Substitutions in a nanobody directed at an AlpA family phage regulatory protein

The nanobody covered a largely helical surface of its target, a bacterial AlpA family phage regulatory protein, where nonpolar side chains lay beside charged ones. All structures and binding changes described here were predicted computationally, and none was observed in an experiment.

Target sequence: MKQHQAPIPVHGLLRLPQVLSMILISKSAWWEGCRTGRYPKPVKLGPRTTVWRAEDIAAFIENLGRQGENHE

Starting nanobody: EVQLLESGGGEVQPGGSLRLSCAASGFTSITLGMSWYRQAPGKQREWVSVILGFNIPVYAESVKGRFTISRDNAKNTLYLQMSSLRAEDTAVYYCAKRVYSGGQYRRYWGQGTLVTVKP

Predicted starting complex, target first:
Amino acid sequence: MKQHQAPIPVHGLLRLPQVLSMILISKSAWWEGCRTGRYPKPVKLGPRTTVWRAEDIAAFIENLGRQGENHE
Amino acid sequence: EVQLLESGGGEVQPGGSLRLSCAASGFTSITLGMSWYRQAPGKQREWVSVILGFNIPVYAESVKGRFTISRDNAKNTLYLQMSSLRAEDTAVYYCAKRVYSGGQYRRYWGQGTLVTVKP
């Protein structure tokens, strides 16, 4: 994470740079997946403020390891 | 080689507390979440908690307010502090870690540690 990283409150709203640092997916691929419904839909808090709920990101991340893996 | 080793399980009375640990090794630099799961006898393995980047914890509803997940990055160790334990918390607890490798996400599991809450 870059020089402007502040602690995230436990309420769990995440901005795009925070999400991308957790998932290792390109910015364009992330937005495409959000558009098609493959990735969690964002929440708009204002005209220029788009966030994701931490719970939705956690659920998405928890499902990533299932593809190609059958609980080892 | 990726390895996860849980410890800290045991027997406890209802209302009691336990702290589980998961030592991780063989991972490169990590920004992906580490998780706890549990599997009660005869049940499917269920997710309990994850700690995301920036130390953001997320919990299953059944454990909110009773369990606390944390991570010590210097020791590469994940913790689960369990409080107000109930009989239904009896299970084998597994830690898990996600790694991006070969263009795909993989999830690695530990061998588990048994937690028994006696009636």
């Amino acid at each position: 994470m870059k020089q402007h990283q502040a602690p995230i409150p436990v309420h769990g709203l995440l901005r795009l740079p925070q999400v991308l640092s957790m998932i290792l997916i390109s910015k364009s691929a992330w937005w495409e997946g959000c558009r098609t419904g493959r990735y969690p839909k964002p929440v708009k808090l204002g005209p220029r403020t788009t966030v994701w709920r931490a719970e939705d990101i956690a659920a998405f991340i928890e499902n990533l390891g299932r593809q190609g893996e059958n609980h080892e | 080689e990726v390895q996860l080793l849980e410890s800290g399980g045991g027997e406890v009375q209802p209302g009691g507390s336990l702290r589980l640990s998961c030592a991780a090794s063989g991972f490169t630099s990590i920004t992906l979440g580490m998780s706890w799961y549990r599997q009660a006898p005869g049940k499917q393995r269920e997710w309990v908690s994850v700690i995301l980047g920036f130390n953001i914890p997320v919990y299953a509803e059944s454990v909110k307010g009773r369990f606390t997940i944390s991570r010590d990055n210097a020791k590469n160790t994940l913790y689960l502090q369990m409080s107000s334990l109930r009989a239904e918390d009896t299970a084998v607890y597994y830690c898990a870690k996600r790694v991006y490798s070969g263009g795909q996400y993989r999830r690695y599991w530990g061998q588990g540690t048994l937690v028994t809450v006696k009636p």

Numbering was sequential along each chain. Initially, CDR1 touched target Ile23, CDR2 covered a patch including target Met22, Ala54 and Ala58, and CDR3 and framework Tyr37 converged on target Glu62. Every substitution was in the nanobody, and each mutant was compared with the parent, the best design up to that point.

The first mutant combined Leu52→Phe, Gly53→Leu and Arg106→Gly. Leu52 had rested against target Met22, Gly53 had grazed it, and Arg106 had lacked a stable contact. The mutant scored below the parent. It could not be placed reliably on the target, leaving the cause unresolved.

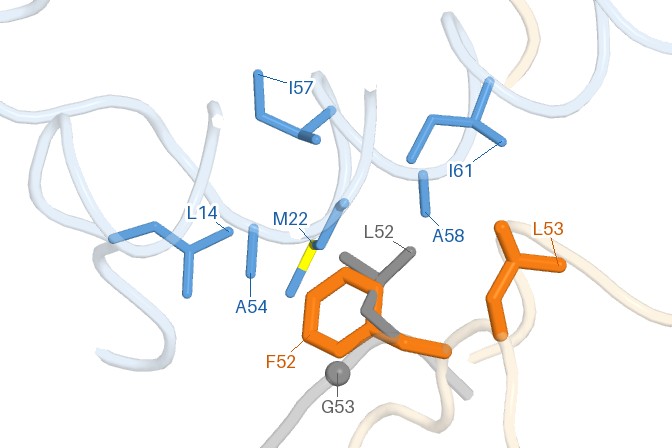
Leu52→Phe and Gly53→Leu, with old side chains gray, new ones orange, and target residues, including Met22, Ala54 and Ala58, blue. Dashes in these pictures mark polar contacts in a single prediction; the description keeps to bonds found in a majority of the models.

Val99→Thr and Arg106→Tyr changed CDR3 residues without lasting target contacts. The pair was predicted to destabilize the complex. No dependable binding geometry emerged to explain why.

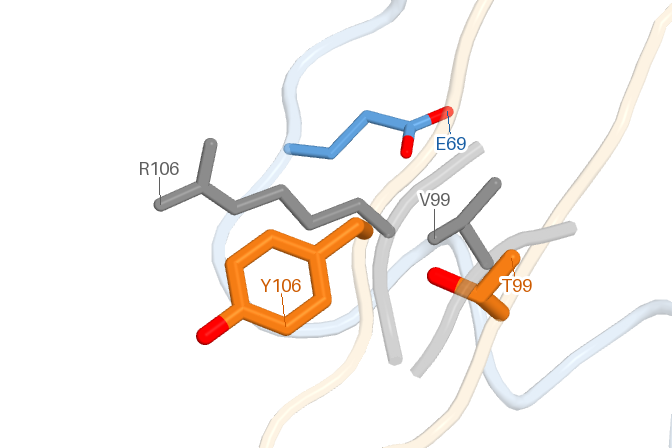
Val99→Thr and Arg106→Tyr with target Glu69, overlaid on the parent's pose.

Arg98→Thr replaced a CDR3 arginine that had hydrogen-bonded to the backbone of target Ile61 and formed a salt bridge with Glu62. This mutant was predicted to bind more tightly and became the parent. Thr98 fitted against target Ile61 and Gly65, while nanobody Leu32 left target Ile23. A compact side chain may have suited this helix face better.

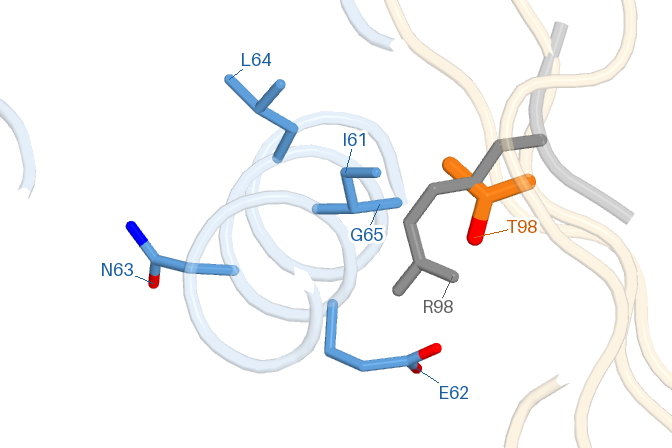
Arg98→Thr beside target Ile61, Glu62 and Gly65.

Tyr105→Trp enlarged a CDR3 residue that had lain on target Leu64 and hydrogen-bonded to the Ile23 backbone. It ranked worse. Tryptophan touched both residues but made no such bond, and nanobody Tyr100 lost target Leu24, suggesting that the larger ring disturbed the local fit.

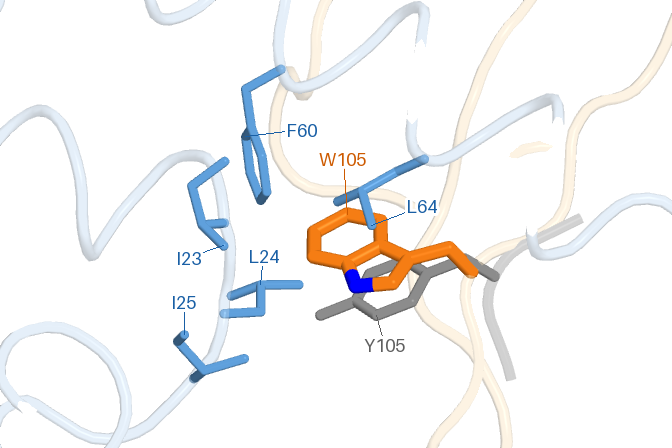
Tyr105→Trp beside target Ile23, Leu24 and Leu64.

Arg106→Tyr was tested alone, at a position that now brushed target Gly65 and Gly68. A weaker binder was expected. The tyrosine found no consistent partner, and the small contact changes did not explain the decline.

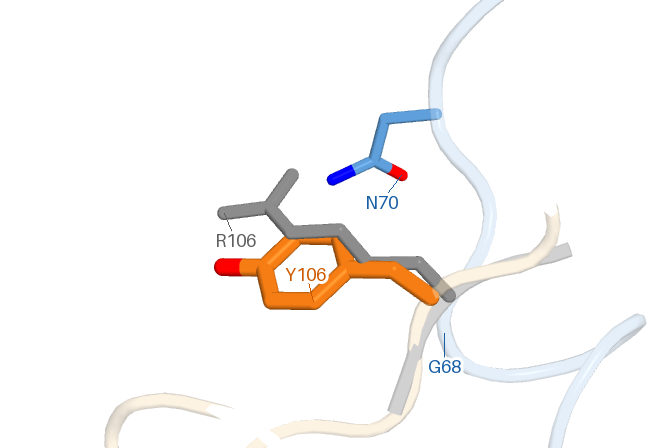
Arg106→Tyr with target Gly68 and Asn70.

Gly53→Lys added a long side chain where CDR2 had only skimmed target Met22. The mutant scored above the parent and replaced it. Lys53 reached target Ser21, while nanobody Leu32 and Ile56 gained contacts with target Ile61 and Leu14, respectively. The broader coverage probably helped.

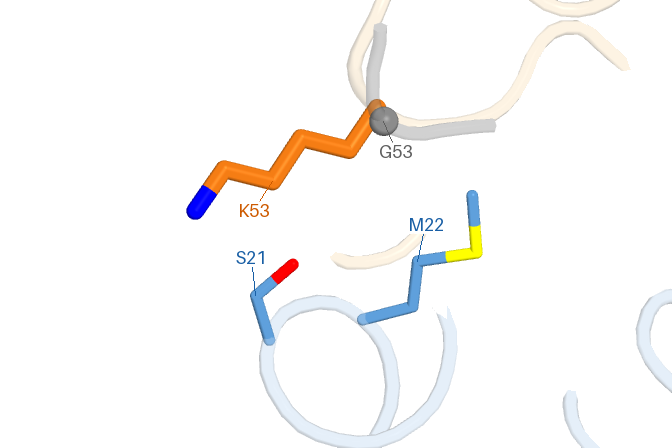
Gly53→Lys beside target Ser21 and Met22.

Lys53→Asn shortened the residue lying on target Ser21, and Arg106→Tyr accompanied it near target Gly65 and Gly68. Much weaker binding was predicted. Asn53 hardly reached the target, Tyr106 made no stable contact, and nanobody Ser35 lost a hydrogen bond to target Glu62. The contacts gained with lysine also vanished, possibly compounding a cost from Tyr106.

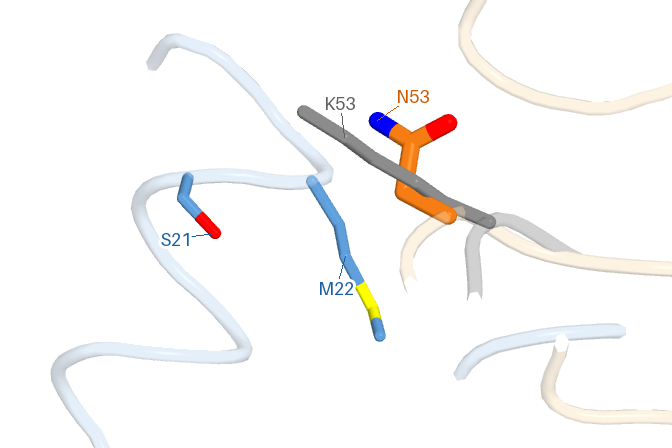
Lys53→Asn beside target Ser21 and Met22.

Ile30→Phe put an aromatic ring at a CDR1 position touching target Leu24. The mutant ranked about level with the parent and was not kept. Phe30 held Leu24 and added target Met22, a gain perhaps offset by nanobody Ile56 leaving target Leu14.

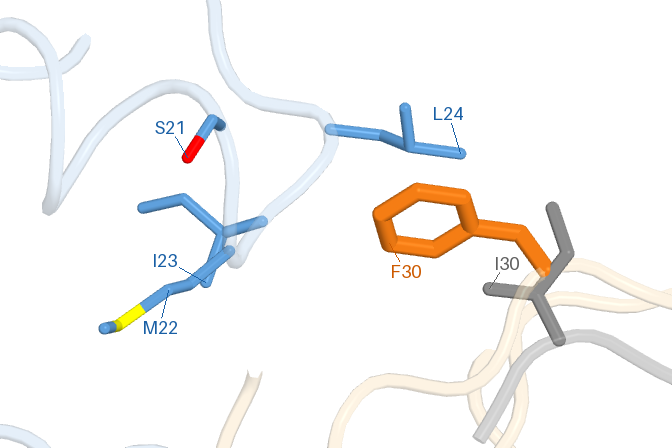
Ile30→Phe beside target Met22 and Leu24.

Leu52→Trp was paired with Arg107→Asp. Leu52 had contacted target Met22, while Arg107 in CDR3 had bonded to both the side chain and backbone of target Glu62. The pair was predicted to destabilize the complex severely, and no reliable pose was found. Crowding by tryptophan and repulsion between aspartate and the target's glutamates were both plausible.

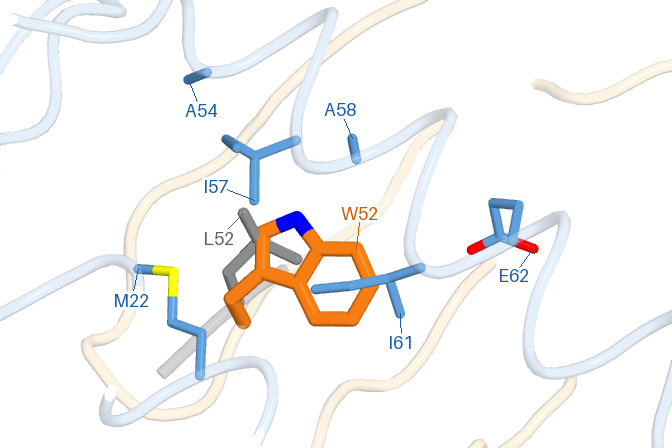
Leu52→Trp with target Met22, Ala54 and Ala58, overlaid on the parent's pose.

Arg107→Ile changed only that arginine, which had also lain along target Gly65 and Glu69. The mutant scored far below the parent. Its placement was uncertain, but isoleucine cannot form a salt bridge, so losing the charge pairing with target Glu62 was a likely cause.

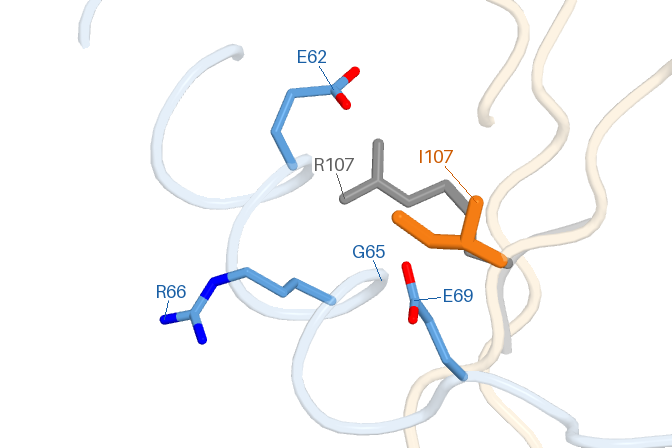
Arg107→Ile with target Glu62, Gly65 and Glu69, overlaid on the parent's pose.

Leu32→Tyr, Phe54→Ile and Arg107→Asn altered residues that had touched target Ile61, Gln18 and Met22, and the stretch from Glu62 to Glu69, respectively. The result was expected to be a much weaker binder. Its contacts could not be assigned, though removing the arginine may have been enough.

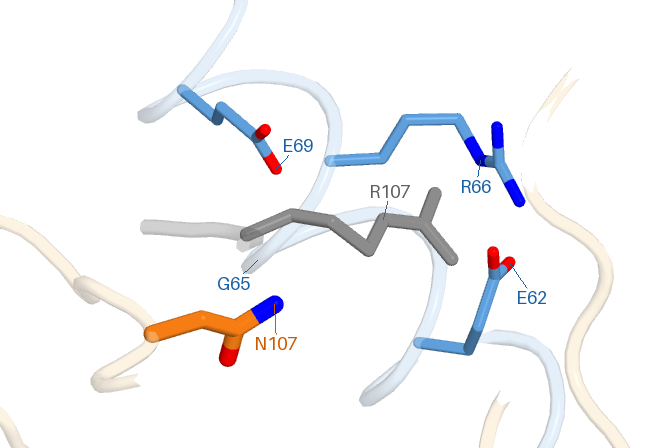
Arg107→Asn with target Glu62, Gly65 and Glu69.

Ile30→Tyr came with Val50→His in CDR2. Ile30 had touched target Leu24, whereas Val50 had scarcely reached target Ala58 and Glu62. Together they were predicted to stabilize the complex, and both were carried forward. Tyr30 kept Leu24 and hydrogen-bonded to the backbone of target Ser21. His50 settled against target Ala58, Ile61 and Glu62, hydrogen-bonding to the glutamate. Either new polar contact could have contributed.

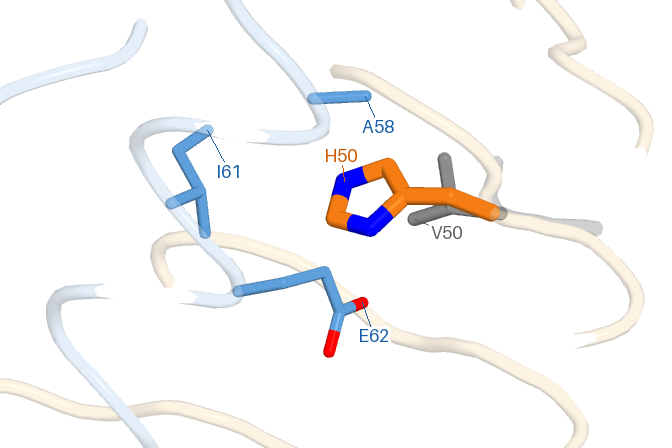
Val50→His beside target Ala58, Ile61 and Glu62.

Tyr30→Leu, Leu52→Tyr and Arg107→Tyr were combined. Tyr30 had bonded to target Ser21, Leu52 had sat among target Met22, Ala54 and Ala58, and Arg107 had formed salt bridges with target Glu62 and Glu69. The mutant ranked far worse and had no well-defined pose. Lost polar bonds or added bulk at position 52 could have been responsible.

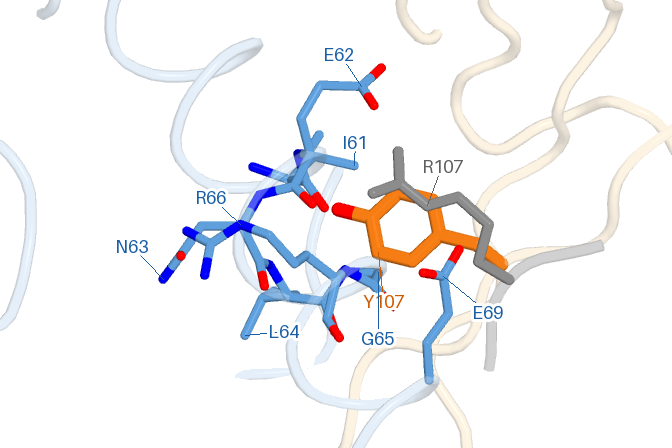
Arg107→Tyr with target Glu62, Arg66 and Glu69, overlaid on the parent's pose.

Tyr30→Ile reverted the residue bonded to target Ser21, alongside Gly33→Ala, marginally touching target Ile61, and Gln104→Arg, which had no regular partner. This mutant was predicted to bind much more weakly. Ile30 retained only target Leu24, and the other substitutions added no contacts. Nanobody Ser35 and Tyr37 lost contacts with target Glu62, and His50 with target Ile61, suggesting a wider loosening.

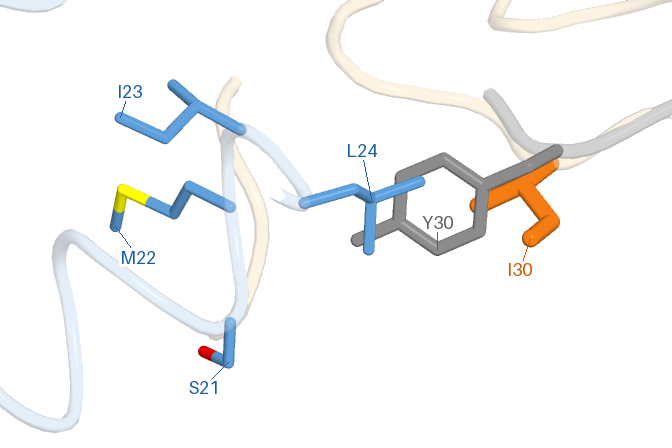
Tyr30→Ile beside target Ser21 and Leu24.

Leu52→Ile, Tyr105→Trp and Arg107→Gly changed the residues facing the target's Met22 patch, Leu64, and Glu62 and Glu69, respectively. The combination scored far below the parent. No trustworthy geometry was obtained, but the result agreed with earlier losses at positions 105 and 107.

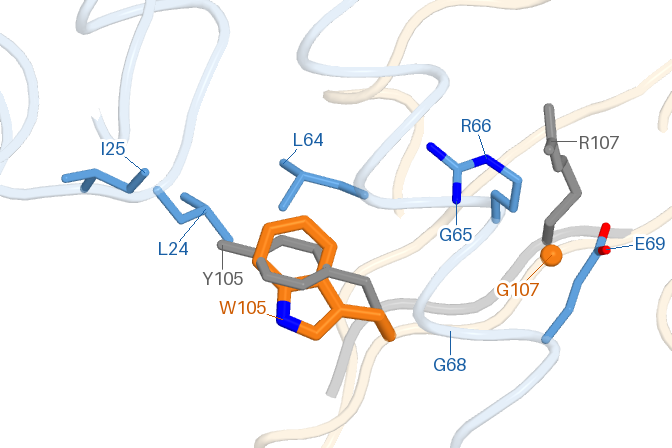
Tyr105→Trp and Arg107→Gly with target Leu24, Leu64 and Glu69, overlaid on the parent's pose.

Leu52→Tyr alone replaced the leucine nestled among target Met22, Ala54 and Ala58. Strong destabilization of the complex was predicted. The mutant could not be positioned with confidence, possibly because this nonpolar patch had no room for a hydroxyl-bearing ring.

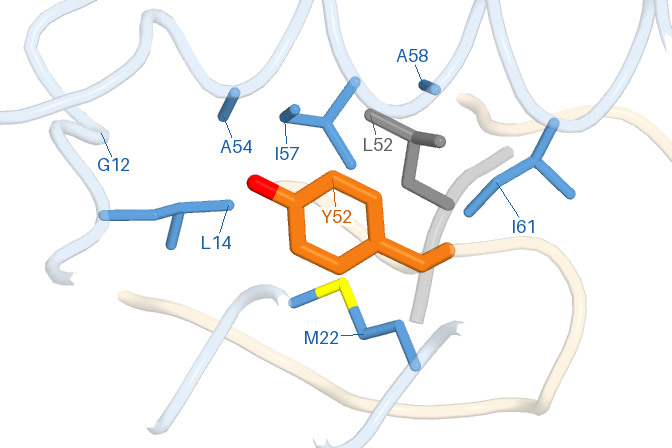
Leu52→Tyr with target Met22, Ala54 and Ala58.

Leu32→Arg introduced a charge where CDR1 had leaned on target Ile61. The mutant was expected to be a far weaker binder. Its pose was unresolved, but burying a charge against nonpolar surface would probably be costly.

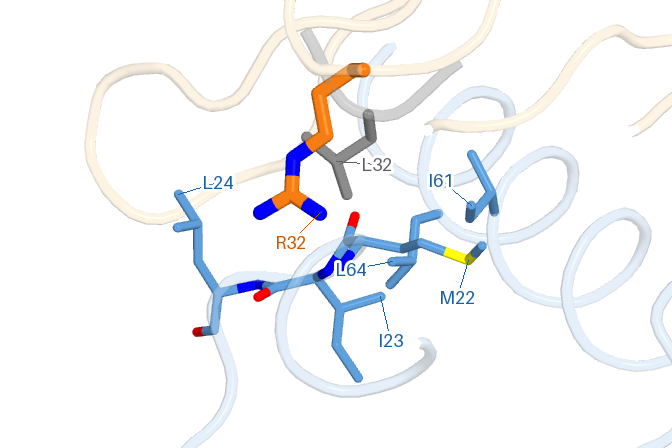
Leu32→Arg with target Ile23, Ile61 and Leu64, overlaid on the parent's pose.

Tyr30→Trp, Val58→Asn and Tyr105→Ile were made together. Tyr30 had contacted target Ser21 and Leu24, Val58 target Ala54, Glu55 and Ala58, and Tyr105 target Leu64. The mutant ranked much worse. Without a credible pose, the loss could not be traced to one substitution.

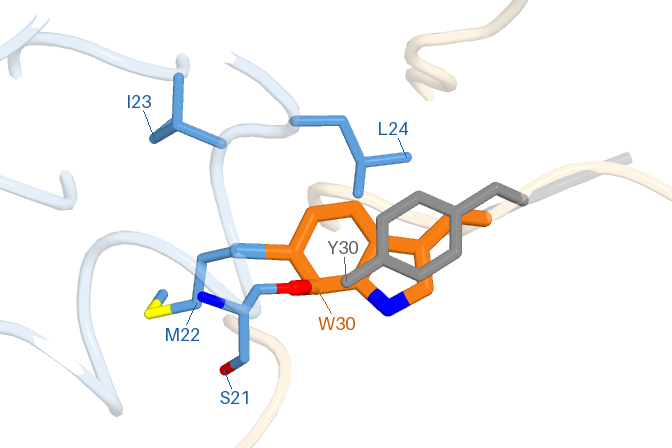
Tyr30→Trp with target Ser21, Met22 and Leu24.

Met34→Glu in CDR1, with Val99→Thr and Arg106→Asp in CDR3, changed residues that had no persistent target contact. This mutant was predicted to bind more tightly and was retained. Of the new residues, only Asp106 even grazed the target, at Gly65. Elsewhere, nanobody Tyr30 and Arg107 gained hydrogen bonds to the backbones of target Met22 and Glu62, respectively, and framework Trp109 met target Glu69. The benefit appeared indirect and could not be assigned to a single substitution.

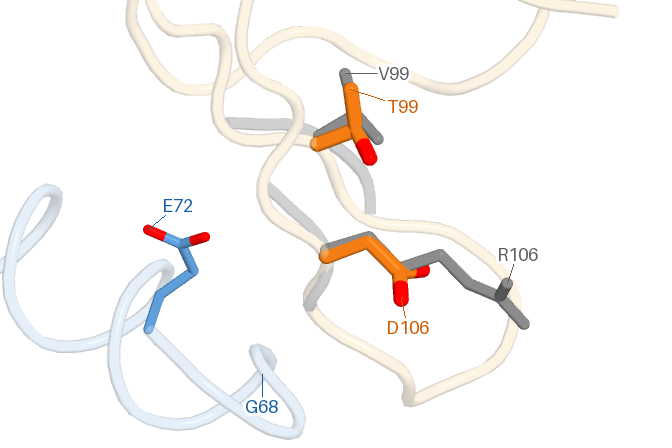
Arg106→Asp and Val99→Thr with target Gly68 and Glu72.

That mutant was the best design overall and ranked far better than the starting nanobody, with a confidently predicted interface. It carried Ile30→Tyr, Met34→Glu, Val50→His, Gly53→Lys, Arg98→Thr, Val99→Thr and Arg106→Asp.

Final nanobody: EVQLLESGGGEVQPGGSLRLSCAASGFTSYTLGESWYRQAPGKQREWVSHILKFNIPVYAESVKGRFTISRDNAKNTLYLQMSSLRAEDTAVYYCAKTTYSGGQYDRYWGQGTLVTVKP

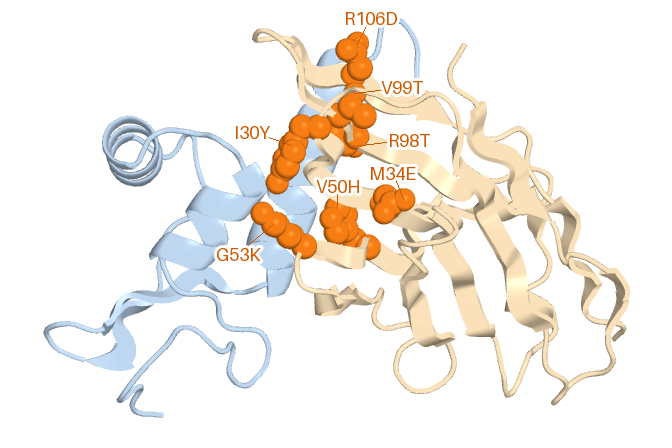
The final complex, with the target pale blue, the nanobody pale orange, and side chains differing from the start as orange spheres.

Overall, the predictions favored a binder that combined closely fitted nonpolar contacts with polar partners for target Glu62 and Glu69. Nanobody Arg107 paired with both glutamates, and every mutant lacking it ranked far worse. Nanobody Ser35, Tyr37 and His50 supplied hydrogen bonds to the first glutamate, and Trp109 to the second. Against the target's nonpolar surface, the preferred binder residues were leucines at 32 and 52, a compact threonine at 98 and tyrosine at 105, with Phe54 and Val58 completing the cover. The target backbone at Ser21 and Met22 was best served by long side chains able to donate hydrogen bonds, as with nanobody Tyr30 and Lys53. The predictions argued against aromatic rings at binder position 52, arginine at 32, tryptophan at 105, tyrosine at 106 and giving up the positive charge at 107.